Nanobody side chains at the surface of an ASCH domain

The binder covers a surface made of several helices, a short strand and neighbouring loops, where nonpolar side chains lie among charged ones. This surface belongs to an ASCH domain-containing protein from Pseudomonadota, and the binder is a nanobody (VHH).

Target sequence: MQSLEIVARLLPEVRSGKKLHTIRWQERKISPGPMLYVNAEDAADMLIVWVTNVETMPLSAVAHHLGKSKEWPDDVLLAGMREHYPGIDMDSMVEIIHHLPPASD

Starting nanobody: QVQLQESGGGLVQPGGSLRLSCAASGFTFSNEYMYWVRQAPEKGLEWVSTINPKGSTKYYKDSVKGRFTVSRDNAKNTLYLQMNSLKPEDAAQYYCARWDVLGLNEIYRGQGTQVTVSS

Backbone model:
Amino acid sequence: MQSLEIVARLLPEVRSGKKLHTIRWQERKISPGPMLYVNAEDAADMLIVWVTNVETMPLSAVAHHLGKSKEWPDDVLLAGMREHYPGIDMDSMVEIIHHLPPASD
Amino acid sequence: QVQLQESGGGLVQPGGSLRLSCAASGFTFSNEYMYWVRQAPEKGLEWVSTINPKGSTKYYKDSVKGRFTVSRDNAKNTLYLQMNSLKPEDAAQYYCARWDVLGLNEIYRGQGTQVTVSS
């Protein structure tokens, strides 16, 4: 089963259904279907989501694509992405991985 | 529950200094990247500074480099922003923030503290 590591603080948001996507840069390829999120701090803490599609675009297009341009001006978005990917720039091609919330119980 | 409470803002003359504080609770502060953002009236959020969990790596918006210093005290769960050589364009509501963009989630921030720069 395909998998991605996720920071521990985001797993509760996936479980609640508040997090329905993730943005990745230069990681393993993900395809539609089941995917395992694995807690980067606790490999026994994991959950399965269903990936519906994967979109590829420049980082500069992400905020507008998602309707978040006011909340995520370029500098705010770039600062957040550089926490995870220090070498990323606005021209970098990122993958937006969309998924359903996890099944109830 | 996550709480962030900013303080230390005020009115200062151009060239003056202020030190902002942010008290954090409801999460493991020492594990988090922390952010300073600001917002002037009728403008969007603007990123100011980022600091890694250990406090060893710090990033600044170009216009504040050399004037602002971000720091943290993990034993006190407190984030700081030392602002020197303040300019009128630095006037804004300042927020500390906890946020992970990979989830495209809302930025968690406090109520903010106002910095006003006037002669």

Residues are numbered sequentially along each chain, not by an antibody scheme. Every structure and every effect on binding described here is computed, not measured. Each mutant is made from the best design so far and compared with it.

1. Gly103→Asn, in the binder's CDR3, scores below the starting design. The glycine only grazes the target's Leu10, Lys19 and His21. The mutant cannot be placed reliably on the target, so its contacts are unknown, but the loop may have little room for a side chain here.

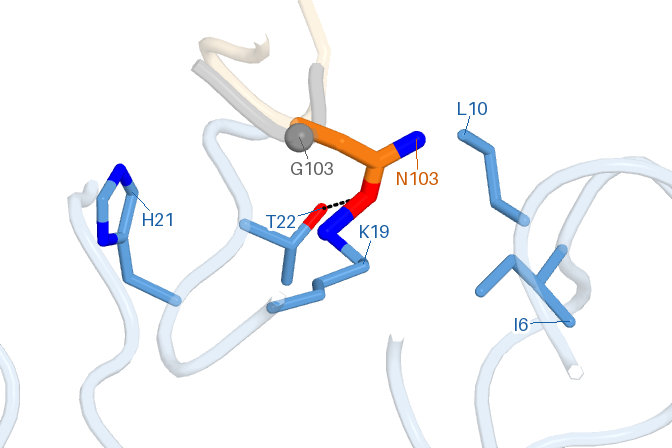
Gly103→Asn near target Leu10, Lys19 and His21, with the old side chain gray, the new one orange and the target's residues blue. Each close-up shows one of several predicted models, with close polar atoms joined by dashes; only those that persist from model to model count as bonds in the text.

2. Glu32→Gly with Leu102→His scores far below the start. Glu32, in CDR1, forms a salt bridge with target Arg9. Leu102, in CDR3, rests against target Ile23, Met81 and His84, while its backbone hydrogen-bonds to Lys19 and Ile23. The mutant gives up both a charge and an aliphatic side chain, and their effects cannot be separated here.

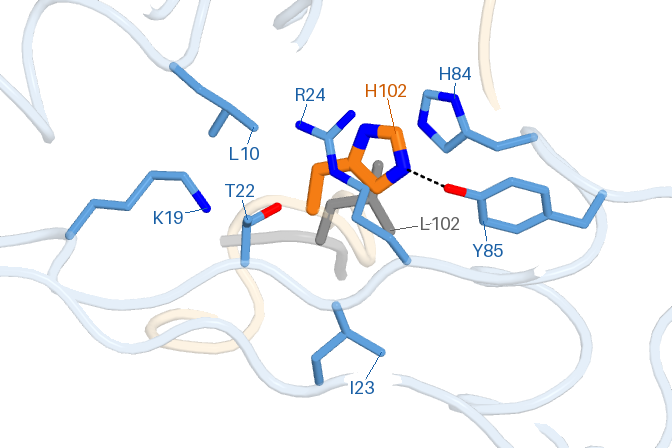
Leu102→His beside target Ile23, His84 and Tyr85.

3. Asn31→Leu and Tyr35→Leu, both in CDR1, together fall far below the start. Asn31 merely brushes target Arg9, whereas Tyr35 lies against target Ala79 and Gly80 and hydrogen-bonds to Glu83. Leucine cannot make that bond, which is a plausible cost, though neither mutation is tested alone.

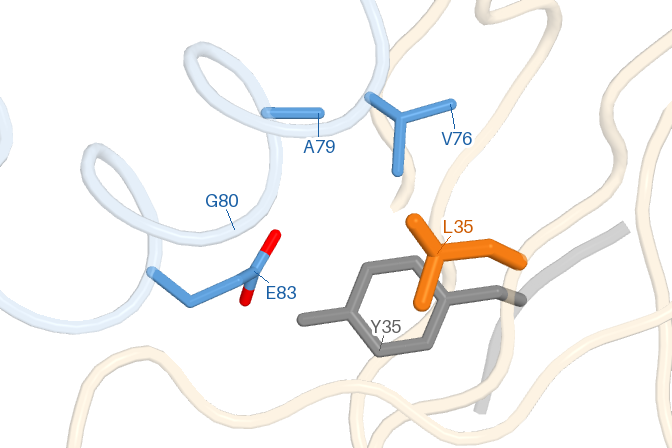
Tyr35→Leu with target Val76, Ala79, Gly80 and Glu83.

4. The CDR3 pair Gly103→Tyr and Tyr108→Ala also scores far below the start. Tyr108 makes only a glancing contact with target Lys18. A bulky ring at position 103 may crowd the loop, consistent with the asparagine result, but losing Tyr108 could matter too.

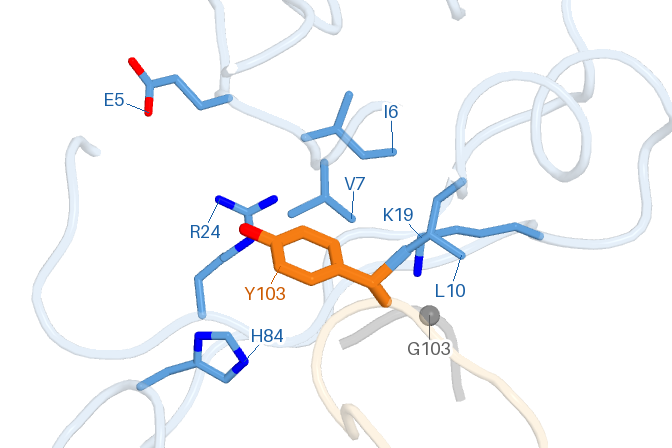
Gly103→Tyr among target Ile6, Leu10, Lys19 and Arg24.

5. Combining Glu32→Gln with Leu102→Thr puts the mutant far below the start. Glutamine lacks the charge that pairs with target Arg9, and threonine offers less nonpolar surface to target Ile23 and Met81. Either loss could be responsible, and the modelled complex is too uncertain to decide.

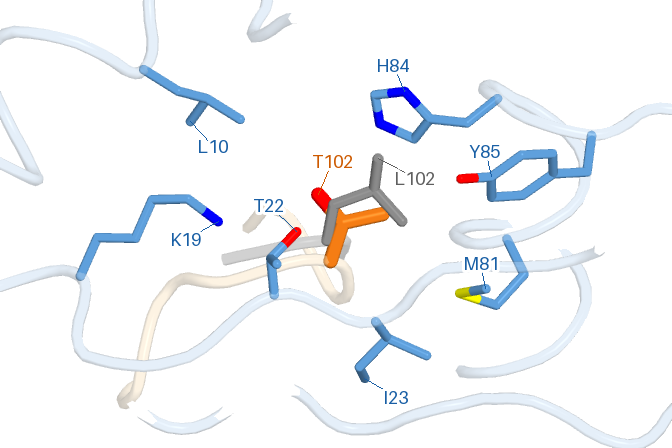
Leu102→Thr near target Ile23, Met81 and His84.

6. With Leu102→Lys and Asn105→Tyr, the score is again far below the start. Lysine brings a charge to a position with largely nonpolar contacts, while tyrosine replaces the CDR3 amide that hydrogen-bonds to target Glu13. Both changes may be unfavourable.

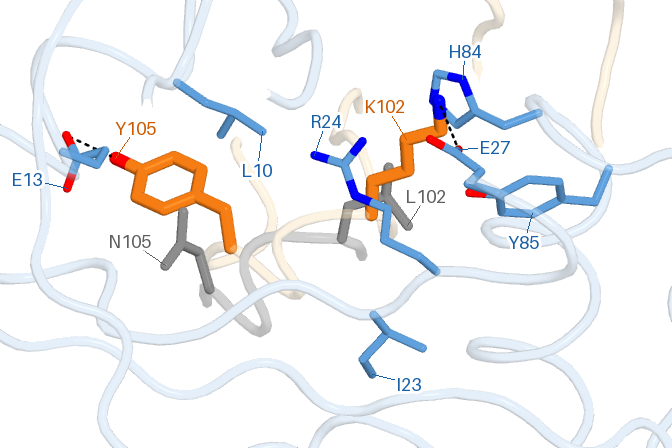
Leu102→Lys and Asn105→Tyr with target Leu10, Glu13, Ile23 and His84.

7. Leu102→Lys paired with Leu104→Asp lands far below the start. Leu104 nestles among target His21, Ile23, Leu66 and Trp72, a mostly hydrophobic group where a carboxylate would probably be costly to bury. Both CDR3 leucines become charged at once, so neither mutation can be blamed alone.

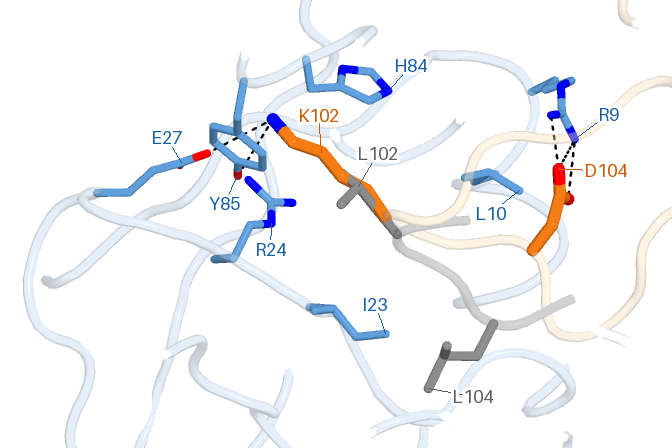
Leu102→Lys and Leu104→Asp with target Arg9, Ile23, Arg24 and His84.

8. Tyr33→Gln alone scores far below the start. This CDR1 tyrosine leans on Glu83 in a target helix. No dependable structure emerges for the mutant, but a flexible amide is probably a poor substitute for the broad face of a ring.

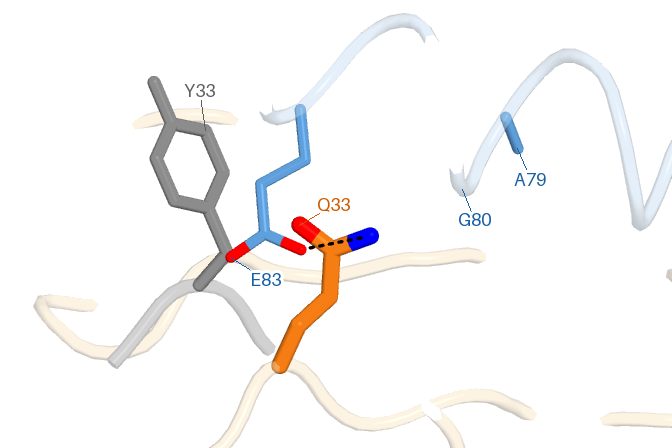
Tyr33→Gln near target Ala79, Gly80 and Glu83.

9. Asn105→Leu comes in below the start. Leucine is close to asparagine in size, but its side chain cannot donate a hydrogen bond to target Glu13. This suggests that polarity is what the position needs.

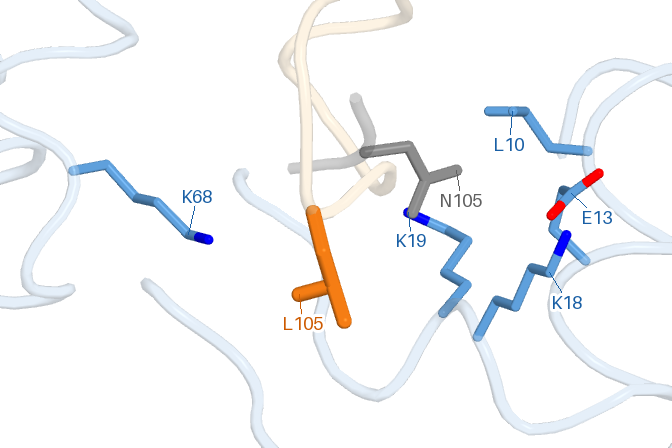
Asn105→Leu beside target Glu13, Lys18 and Lys19.

10. On its own, Glu32→Gln scores far below the start. Glutamine keeps the shape of glutamate and drops its charge, so the salt bridge to target Arg9 appears important. This mutation could account for mutant 5 by itself, leaving the effect of Thr102 unresolved.

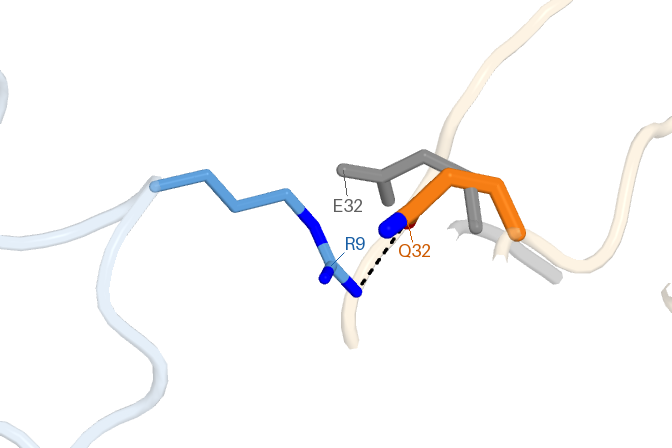
Glu32→Gln with target Arg9.

11. Leu102→Phe drops the design far below the start. Phenylalanine is nonpolar too, so hydrophobicity is evidently not enough beside target Ile23, Met81 and His84. The mutant's placement is uncertain, and there are no new contacts to explain the result.

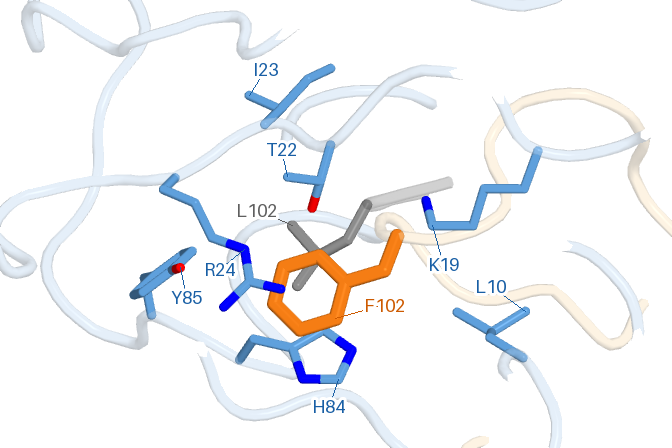
Leu102→Phe among target Ile23, Arg24, His84 and Tyr85.

12. Gly103→Arg together with Leu104→Ile scores far below the start. Arginine adds length and charge where there was no side chain, and isoleucine reshapes the residue that meets target Leu66 and Trp72. Crowding at position 103 would fit the earlier mutants, but the isoleucine's share is unknown.

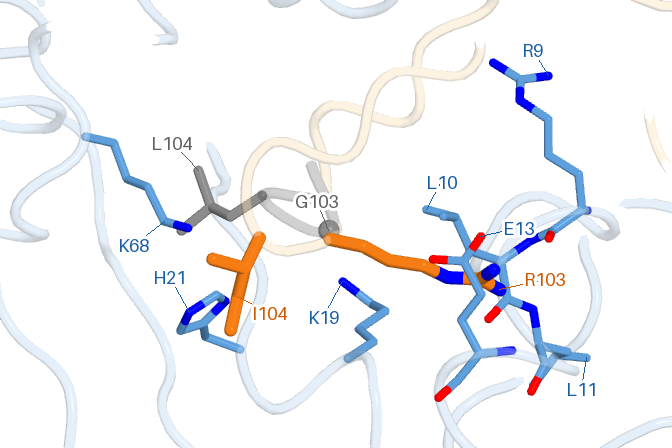
Gly103→Arg and Leu104→Ile, overlaid on the earlier design's pose, near target Leu10, Glu13, Lys19 and His21.

13. Tyr33→Asn scores below the start. As with glutamine, the ring that lies against target Glu83 is gone, which is the likely cost. The contacts do not explain why the shorter amide loses less.

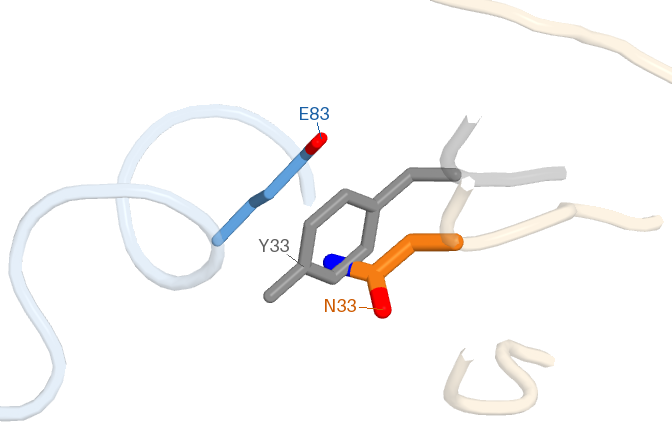
Tyr33→Asn with target Glu83.

14. Leu102→Pro leaves the mutant far below the start. The backbone of Leu102 hydrogen-bonds to that of Ile23 in the target's strand. Proline has no amide hydrogen and restricts the chain's shape, so it may disturb this pairing as well as the side-chain fit.

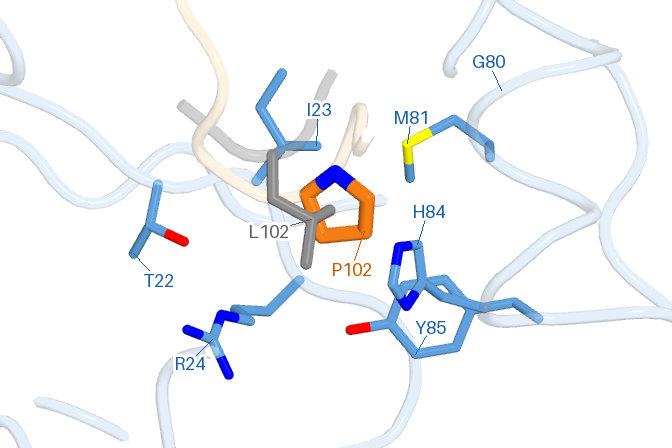
Leu102→Pro near target Thr22, Ile23, Met81 and His84.

15. Leu102→Tyr scores above the start and becomes the best design so far. Tyrosine keeps the backbone bond to target Ile23 and the contact with His84, but loses the Lys19 bond and the packing against Ile23 and Met81. In exchange it reaches target Leu10, Arg24 and Tyr85 and hydrogen-bonds to His84. Phenylalanine lacks only the hydroxyl, so that bond may be what makes a ring acceptable here. Among other shifts, binder Trp99 gains a backbone hydrogen bond to target Arg9, while binder Tyr35 loses contact with target Gly80.

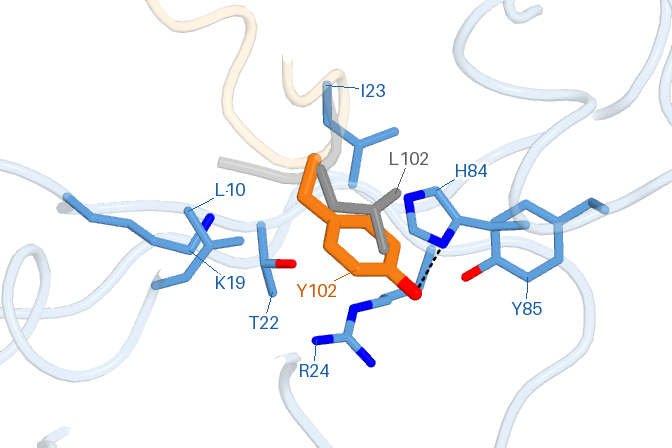
Leu102→Tyr among target Leu10, Ile23, Arg24, His84 and Tyr85.

16. Adding Trp99→Phe lifts the score far above the Tyr102 design, and both mutations are carried forward. The smaller CDR3 ring touches the same target residues, Trp72, Val76 and Gly80, and the backbone bond to Arg9 remains. Binder Tyr35 regains target Gly80, and binder Arg98 now touches target Arg9. One like-charge pairing disappears (binder Glu46, target Asp75) as another appears (binder Glu32, target Glu83). Phenylalanine may let the loop settle better against the helix, though the contacts hardly explain so large a gain.

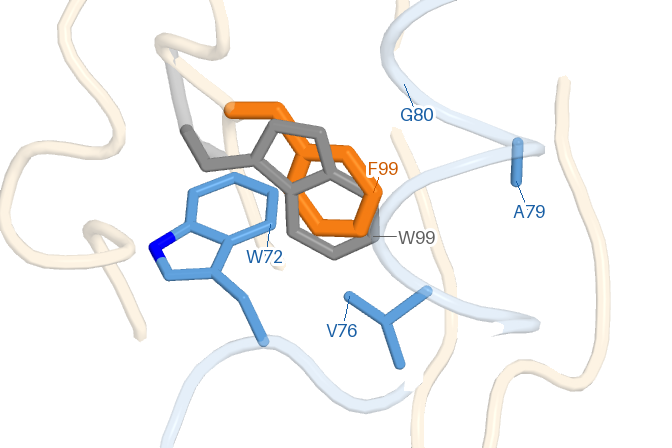
Trp99→Phe with target Trp72, Val76, Ala79 and Gly80.

17. Lys58→Thr with Tyr102→Leu scores above the best design so far and replaces it. Position 58, in CDR2, has no lasting contact with the target before or after. The restored leucine keeps the backbone bond to target Ile23 and lies against Met81 and His84, giving up Arg24, Tyr85 and the hydrogen bond to His84. In the framework, binder Lys61 gains a salt bridge to target Asp75, although binder Glu46 also comes near that acid again. Neither mutation is isolated, so this does not show that leucine beats tyrosine.

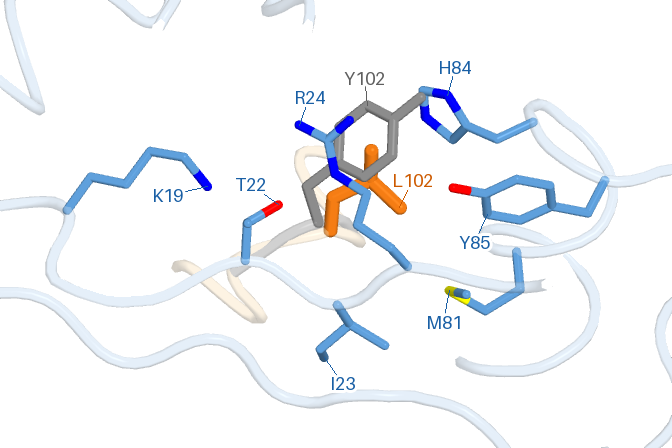
Tyr102→Leu beside target Ile23, Arg24, Met81, His84 and Tyr85.

18. Leu102→Val scores below the best design so far and is not kept. Valine still touches target His84 but loses Met81 and the backbone bond to Ile23, perhaps because it is shorter and branches next to the backbone. Farther away, binder Leu104 picks up target Leu77, but binder Lys61 and Ile107 let go of target Asp75 and Glu71, respectively.

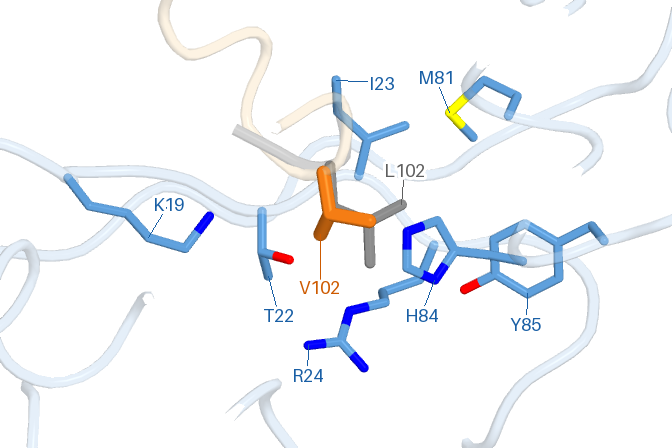
Leu102→Val near target Ile23, Met81 and His84.

The best design overall is mutant 17, which differs from the start by Lys58→Thr and Trp99→Phe. It scores far above the start, and its interface is predicted with confidence.

Final nanobody: QVQLQESGGGLVQPGGSLRLSCAASGFTFSNEYMYWVRQAPEKGLEWVSTINPKGSTTYYKDSVKGRFTVSRDNAKNTLYLQMNSLKPEDAAQYYCARFDVLGLNEIYRGQGTQVTVSS

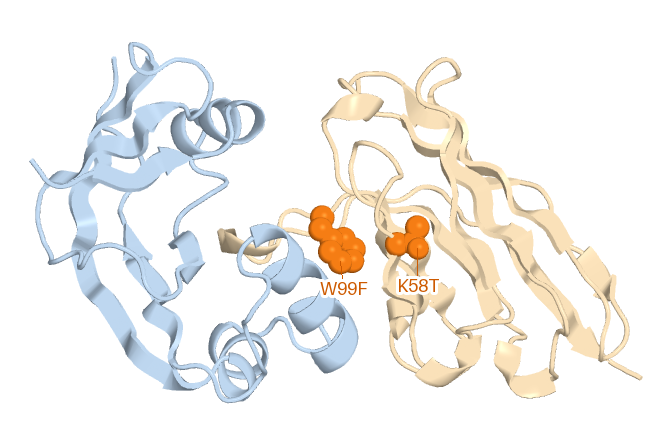
The whole final complex, with the target pale blue, the binder pale orange and the changed side chains, Thr58 and Phe99, as orange spheres.

Against this target, the predictions favour a CDR3 with closely fitted nonpolar side chains. Phenylalanine is preferred to tryptophan at binder position 99, against target Trp72, Val76 and Gly80. Position 102 suits leucine, or tyrosine with its extra hydrogen bond, and both keep the backbone paired with target Ile23. Binder Val101 and Leu104 extend the nonpolar contact around target Trp72, though neither is tested alone.

Around this core, the predictions favour a negative charge at binder position 32 for target Arg9, a tyrosine at 33 against target Glu83, and a hydrogen-bond donor at 105 for target Glu13. Binder Tyr35 also seems worth keeping, on the weaker evidence of a double mutant. For predicted binding, the changes to avoid are neutralising Glu32, trading Tyr33 for an amide, making Asn105 nonpolar, adding a side chain at Gly103, and placing phenylalanine, proline or valine at 102.